# A minibinder against a FadR/GntR family regulator

A phenylalanine sits among proline, methionine and leucine side chains on a loop of the target, a FadR/GntR family transcriptional regulator from Bacillaceae. The starting binder, 72 residues long, lays two helices against this loop and the neighbouring helices. Every structure here is predicted, and every verdict on binding is computed rather than measured.

Target: MEPLKMTTVKIYEKIAEHLKQQILDGKLKPGERLPSDKELCQLYSVGRSTIREALSALKIMGLVESRQGEGSTICKVDPEDIGMPDFTGLLLSEQTILELMEARKSLEISNVELAASKRLDLDLKKFQQIIAQMEVNLLSNKESEKEDMLFHHTIAKATQNSIMVRLLDTISEQMEKAMKEIRRMGFSNPSSANIVLEEHRNIYQAIVEQDVEKAQKNMKNHLEHFECELRNYMKLKNK

Starting binder: SRRARRIRNFRRVLPPYGRFVRSLFRDALQAIADEPDGDGEEGRARVAALNAQEAREFVLAEVALRSFERQV

Computed backbone of the complex, before any changes:
Amino acid sequence: MEPLKMTTVKIYEKIAEHLKQQILDGKLKPGERLPSDKELCQLYSVGRSTIREALSALKIMGLVESRQGEGSTICKVDPEDIGMPDFTGLLLSEQTILELMEARKSLEISNVELAASKRLDLDLKKFQQIIAQMEVNLLSNKESEKEDMLFHHTIAKATQNSIMVRLLDTISEQMEKAMKEIRRMGFSNPSSANIVLEEHRNIYQAIVEQDVEKAQKNMKNHLEHFECELRNYMKLKNK
Amino acid sequence: SRRARRIRNFRRVLPPYGRFVRSLFRDALQAIADEPDGDGEEGRARVAALNAQEAREFVLAEVALRSFERQV
């Protein structure tokens, strides 16, 4: 009888996972030096080879780096590296599409709050141009997908926070991939272009007024309308 | 004020973003597991790379938040 499936989770993997979780929870900070190999051996009651295997796993993950003779340091991560790997060909589950929508709502409601409070006249001119083009597209029976993306991106830029812009870019990229696949499966947007344009106008007007609460409410309504339609489509498809 | 508002907004974004990241990586790991040879040597290497990337995404988010907090 093999006693070992529960014991083939190697002790070094448990140590690596524990240290990884300390980093993720912020208890070990970027740039911070880890305890020495000897100290880690004492903390975890294991031999040196086990600690070195655990640290090697963290180095492969990019969480830790070592300098010759000086032990290990938690990597500093450049904020410009925020972004998802290319999952070309990956079909997102329904749950992941819904979590993407939750992340999008939280991010864009936050973005529009900052944009409404901090907008410049130049930002307003940009919004006006985008909405005018959406109106032209509507009258010409053309899609406004590009203008929609630019509208939301312009809100993110108006926050004057490069991290918020990068998070939006990450989420938008994944949303675009998800929508391409959903439309390939037969989803057509049931919302009329008139309703969608009016939703953007309502957000724009709240930004003009610098009415933070109205801007947040209008963005939430806009995103929940789209989410509701996605949920309805996905429920029908599952039957 | 403006700085406090930035910190509050970023903290509201991180939990939902984290749930999305975990769900996305779960889908990617499941896709490897569904391949005929997903538990072989190449499959295990791909799983290890995905786990490292997921951890890096969370570290990136924490670094960004801490950079914000230190500026306030």

Replacements always refer to the binder. Each mutant is made from the working design, the best so far, and compared with it.

## Along the two binder helices

The first mutant combines R5Q, V13E and Y17F. R5 has no steady contact, V13 rests on target L107, and Y17 on target L167 and I171. The prediction is a large loss in affinity. No reliable pose emerges. Putting a charge against a leucine is a plausible cause, though it is not tested alone.

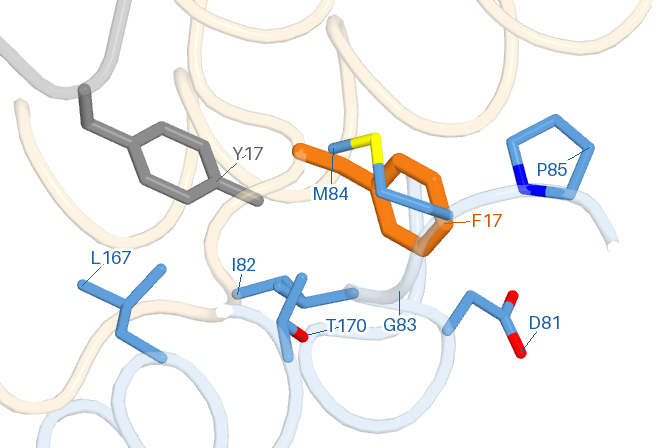
Y17F overlaid on the earlier pose near target M84, L167 and T170, with the old side chain gray, the new one orange and target residues blue. The close-ups each come from a single predicted structure, whose polar contacts are dashed; a bond that most other predictions lack is treated as absent in the text.

S23E and L60Y replace a serine hydrogen-bonded to target T96 and a leucine lying on target V77 and D81. Swapped into the working design, they severely impair modelled binding. The pose is uncertain. Glutamate may fit poorly so near target E99, or tyrosine may be too bulky.

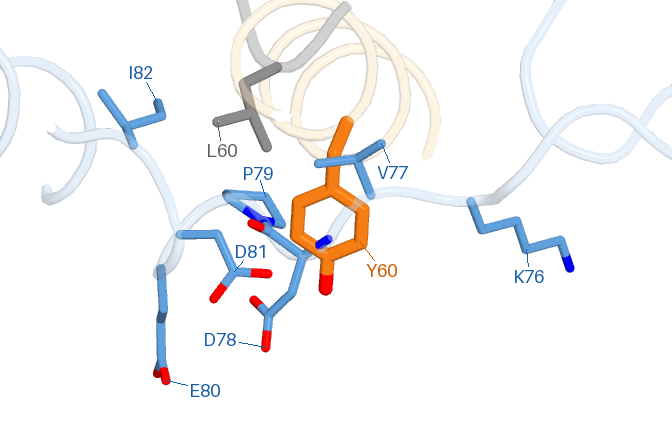
L60Y overlaid on the earlier pose near target V77, P79 and D81.

Next come L24V, R26K and E57R. Binder L24 touches target M84 and F87, R26 grazes target Q95, and E57 lies against target M84. The target is expected to be bound far worse. V24 keeps both partners, K26 has none, and R57 hydrogen-bonds to the backbone of target G83. Valine may fill the space less well, but the contacts hardly explain so large a drop.

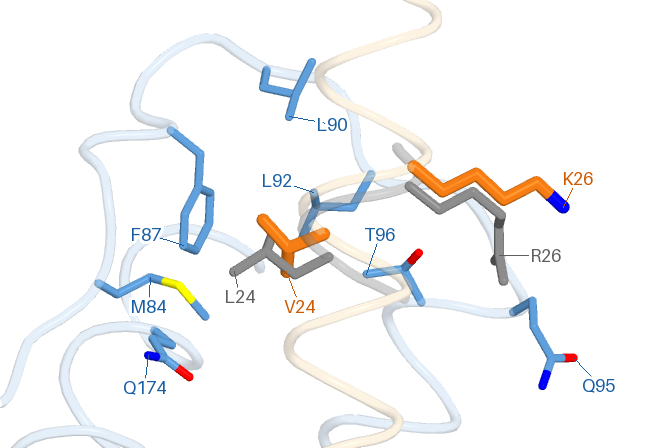
L24V and R26K with target M84, F87 and Q95.

R26K returns with A28P, at an alanine resting on target F87. The pair greatly weakens predicted binding. The model finds no convincing placement, perhaps because proline, lacking an amide hydrogen, disrupts the first helix.

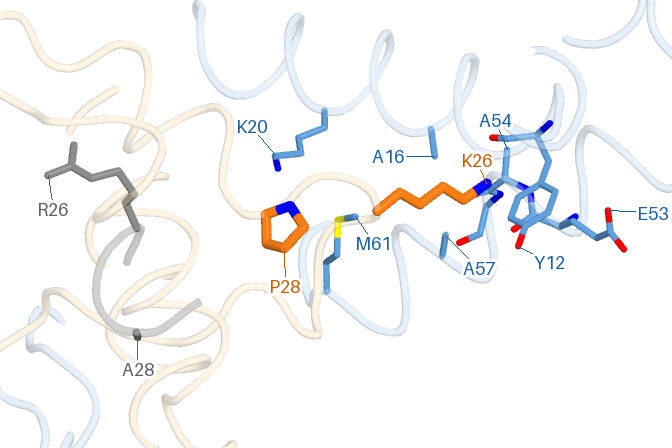
A28P and R26K overlaid on the earlier pose, with target Y12, K20 and M61 among the residues drawn.

R2V, R26K and Q53N change an arginine with no steady partner, the arginine by target Q95, and a glutamine on target P85. Computed affinity falls steeply. No pose is dependable. Asparagine is shorter and less suited to helices than glutamine, but R26K, common to three losing mutants and never tried alone, is also suspect.

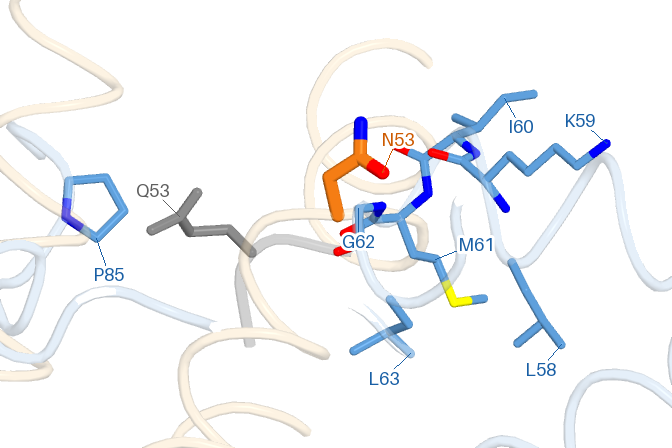
Q53N overlaid on the earlier pose near target M61 and P85.

R2H, V13K and A64I alter the free R2, the valine on target L107 and an alanine on target I163. Together they sharply impair predicted binding. Again the placement is unresolved. Both charges tried at position 13 appear in losing mutants, suggesting that it prefers a nonpolar side chain; isoleucine may also crowd position 64.

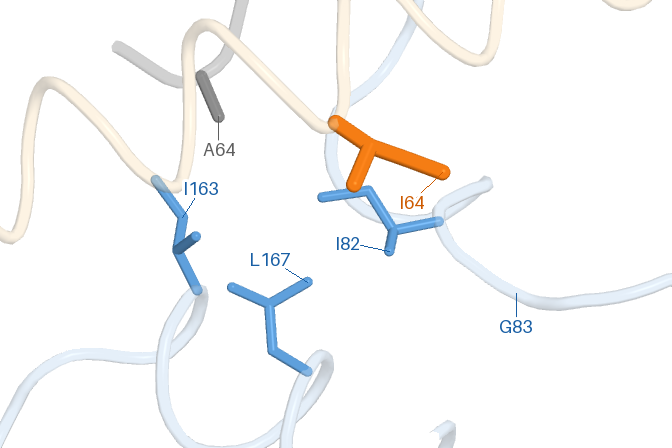
A64I overlaid on the earlier pose near target I82 and I163.

R2E accompanies P16N, at a proline touching target A103 and S106. The target should be bound about as well as before, by prediction. N16 adds a hydrogen bond to target S106, while E2 only brushes the target. A salt bridge to target E113 passes from binder R12 to R5, so gains and losses may cancel. The starting binder remains the working design.

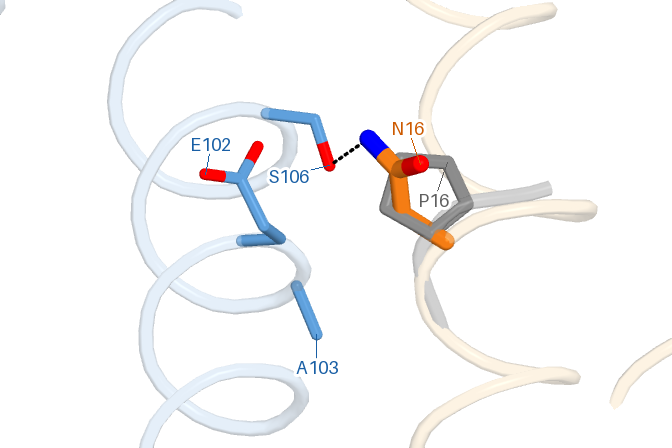
P16N with target E102, A103 and S106.

## Around the target's F87 loop

R12P, F25V and F58W replace the arginine paired with target E113, a phenylalanine on target P85 and F87, and a phenylalanine without steady contact. They weaken modelled binding drastically. No trustworthy pose results. A proline within the helix and a smaller side chain against the loop could each contribute.

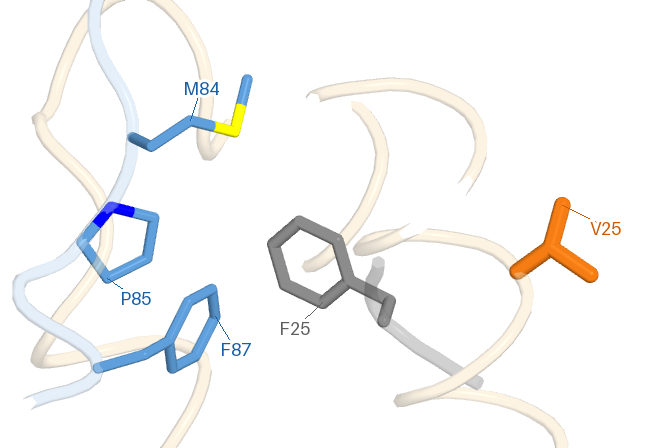
F25V overlaid on the earlier pose near target M84, P85 and F87.

L24Y, Q53M and E57Q change residues that touch, respectively, target M84 and F87, target P85, and target M84. The prediction is a gain in affinity, and this becomes the working design. Y24 additionally reaches target L90 and L92 and hydrogen-bonds to the backbone of target P85. M53 spans target P85 and F87, and Q57 bonds to the backbone of target G83. Fuller coverage of the nonpolar loop probably helps. The G83 bond alone is evidently insufficient, since R57 also makes it.

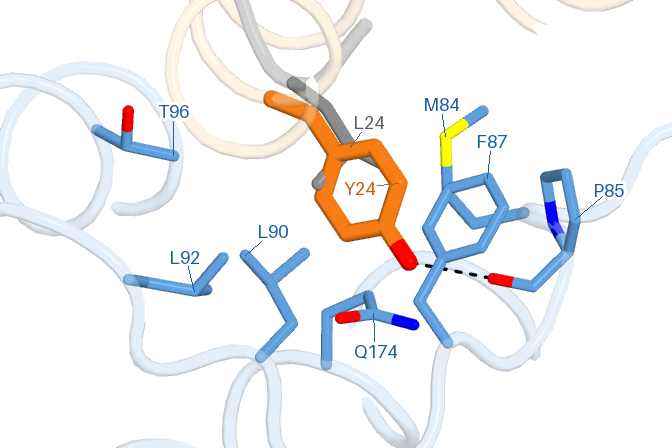
L24Y with target M84, P85, F87, L90 and L92.

A28D, A52I and R66F follow. A28 sits on target F87 and A52 on target I60, while R66 hydrogen-bonds to target Q21 and forms a salt bridge with target D25. The replacements badly impair computed binding. The pose is indeterminate. Aspartate would face an aromatic ring, and phenylalanine cannot supply the polar bonds of R66; either could be costly.

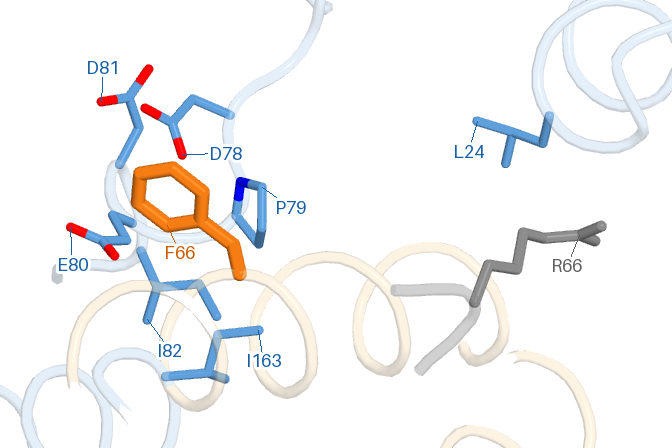
R66F overlaid on the earlier pose near target L24, P79 and D81.

D27Q, V63I and A64S alter an aspartate hydrogen-bonded to target S93 and T96, a valine on target V77 and P79, and an alanine just reaching target I163. The target is predicted to be bound worse. Q27 keeps those bonds and adds one to the backbone of target L91, I63 trades target P79 for target L24, and S64 meets target I163. Elsewhere, binder F10 loses target I163 and L167, and S23 loses a backbone bond to target T96, which may outweigh the additions.

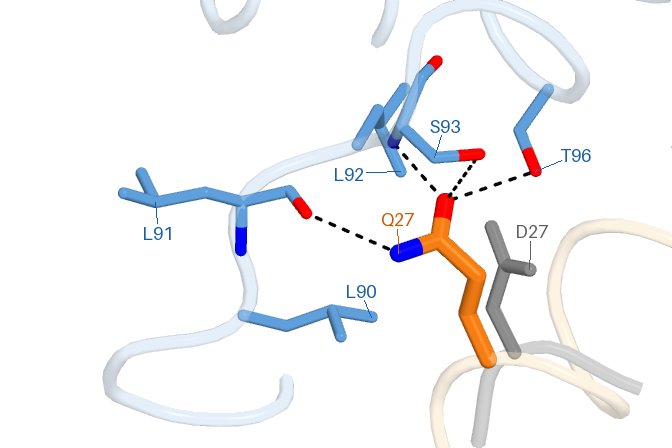
D27Q with target L91, L92, S93 and T96.

## The target helix bearing S106 and L114

R6W and P16D replace an arginine lying on target L114 and the proline on target A103 and S106. They strengthen predicted binding and are carried forward. W6 spreads across target E113, L114 and K118, and D16 hydrogen-bonds to target S106. Asparagine makes that bond too without a net gain, so the broad tryptophan ring may matter more, though neither replacement is isolated.

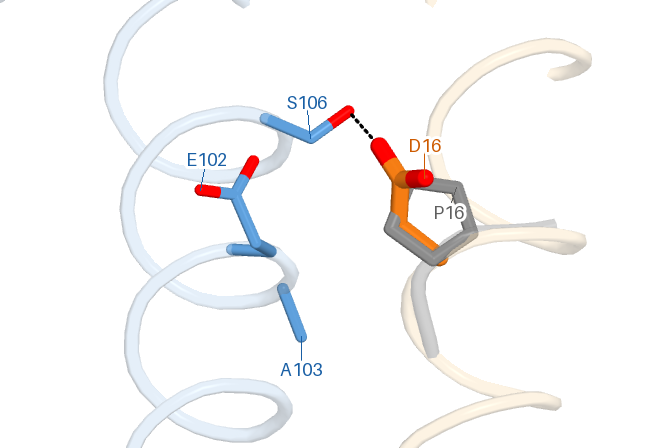
P16D with target E102, A103 and S106.

## Near target I82, L167 and the loop

I32V, A61L and L65E change three residues without steady target contacts. Computed affinity is essentially unchanged, and the mutant is set aside. V32 and E65 remain unengaged, while L61 grazes target I82 and L167. Little new contact at these positions fits the small effect.

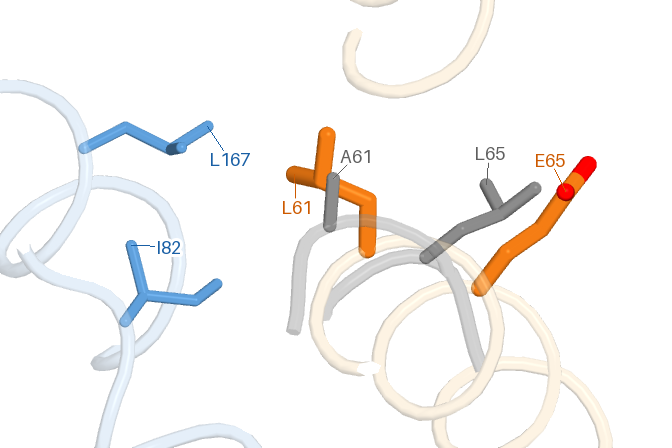
A61L and L65E with target I82 and L167.

A61L reappears with Y17V and Y24W. Y17 lies on target L167 and T170, and Y24 covers the loop from target M84 to L92. The combination boosts modelled binding and becomes the working design. W24 keeps the nonpolar partners, packs against target P85 and hydrogen-bonds to target Q174 in place of the P85 backbone. V17 and L61 touch only lightly. The larger ring is the likeliest contributor, although shrinking position 17 may help it settle.

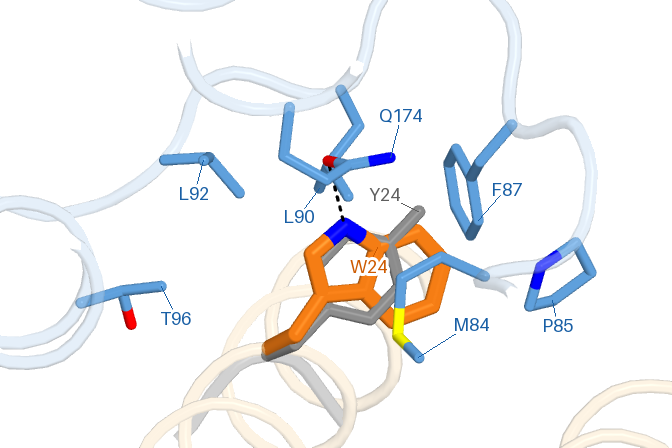
Y24W with target M84, P85, F87, L90, L92 and Q174.

L14G and L50I replace leucines that graze target L167 and target P85 and F87, respectively. The target is expected to be bound worse. I50 settles on target F87, but G14 has no contact, and nearby W6 and F10 lose some partners. Glycine may loosen the first helix.

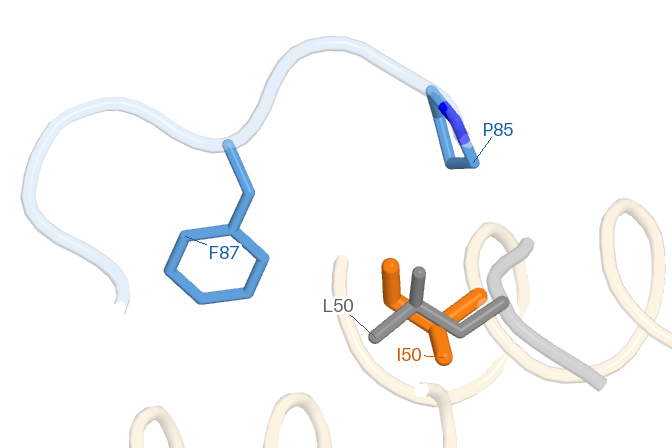
L50I with target P85 and F87.

## What the target asks of a binder

The best design carries R6W, P16D, Y17V, L24W, Q53M, E57Q and A61L. It has a confidently modelled interface and is predicted to bind far better than the start.

Final binder: SRRARWIRNFRRVLPDVGRFVRSWFRDALQAIADEPDGDGEEGRARVAALNAMEARQFVLLEVALRSFERQV

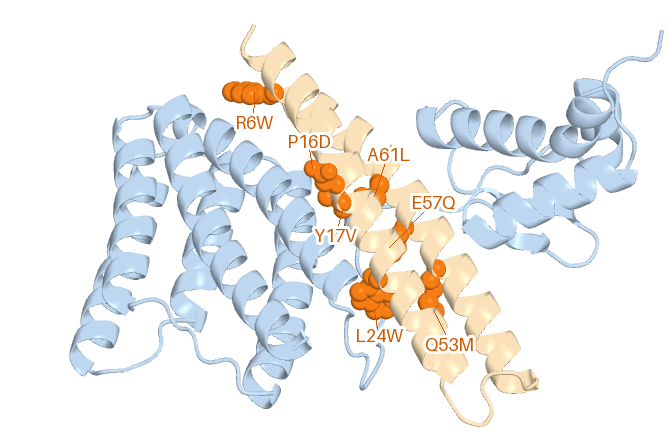
The final complex, with the target pale blue, the binder pale orange and side chains that differ from the start as orange spheres.

The predictions favor a large aromatic at binder position 24, covering target M84, P85, F87, L90 and L92, with nonpolar F25, A28 and M53 around it. They also favor tryptophan at 6 over target L114. Binder F10, V13 and F20 supply nonpolar contact with target M164, L107 and L100, respectively.

Polar binder residues complete the modelled interface: D16 bonds to target S106, S23 and D27 to target T96, and Q57 to the backbone of target G83. Binder R5, R19 and R66 pair with target E113, E99 and D25.

Because replacements come in groups, the warnings are inferences. The predictions disfavor charges at binder positions 13 and 28, new prolines or glycines in the first helix, smaller side chains at 24 and 25, and giving up the polar bonds of S23 or R66.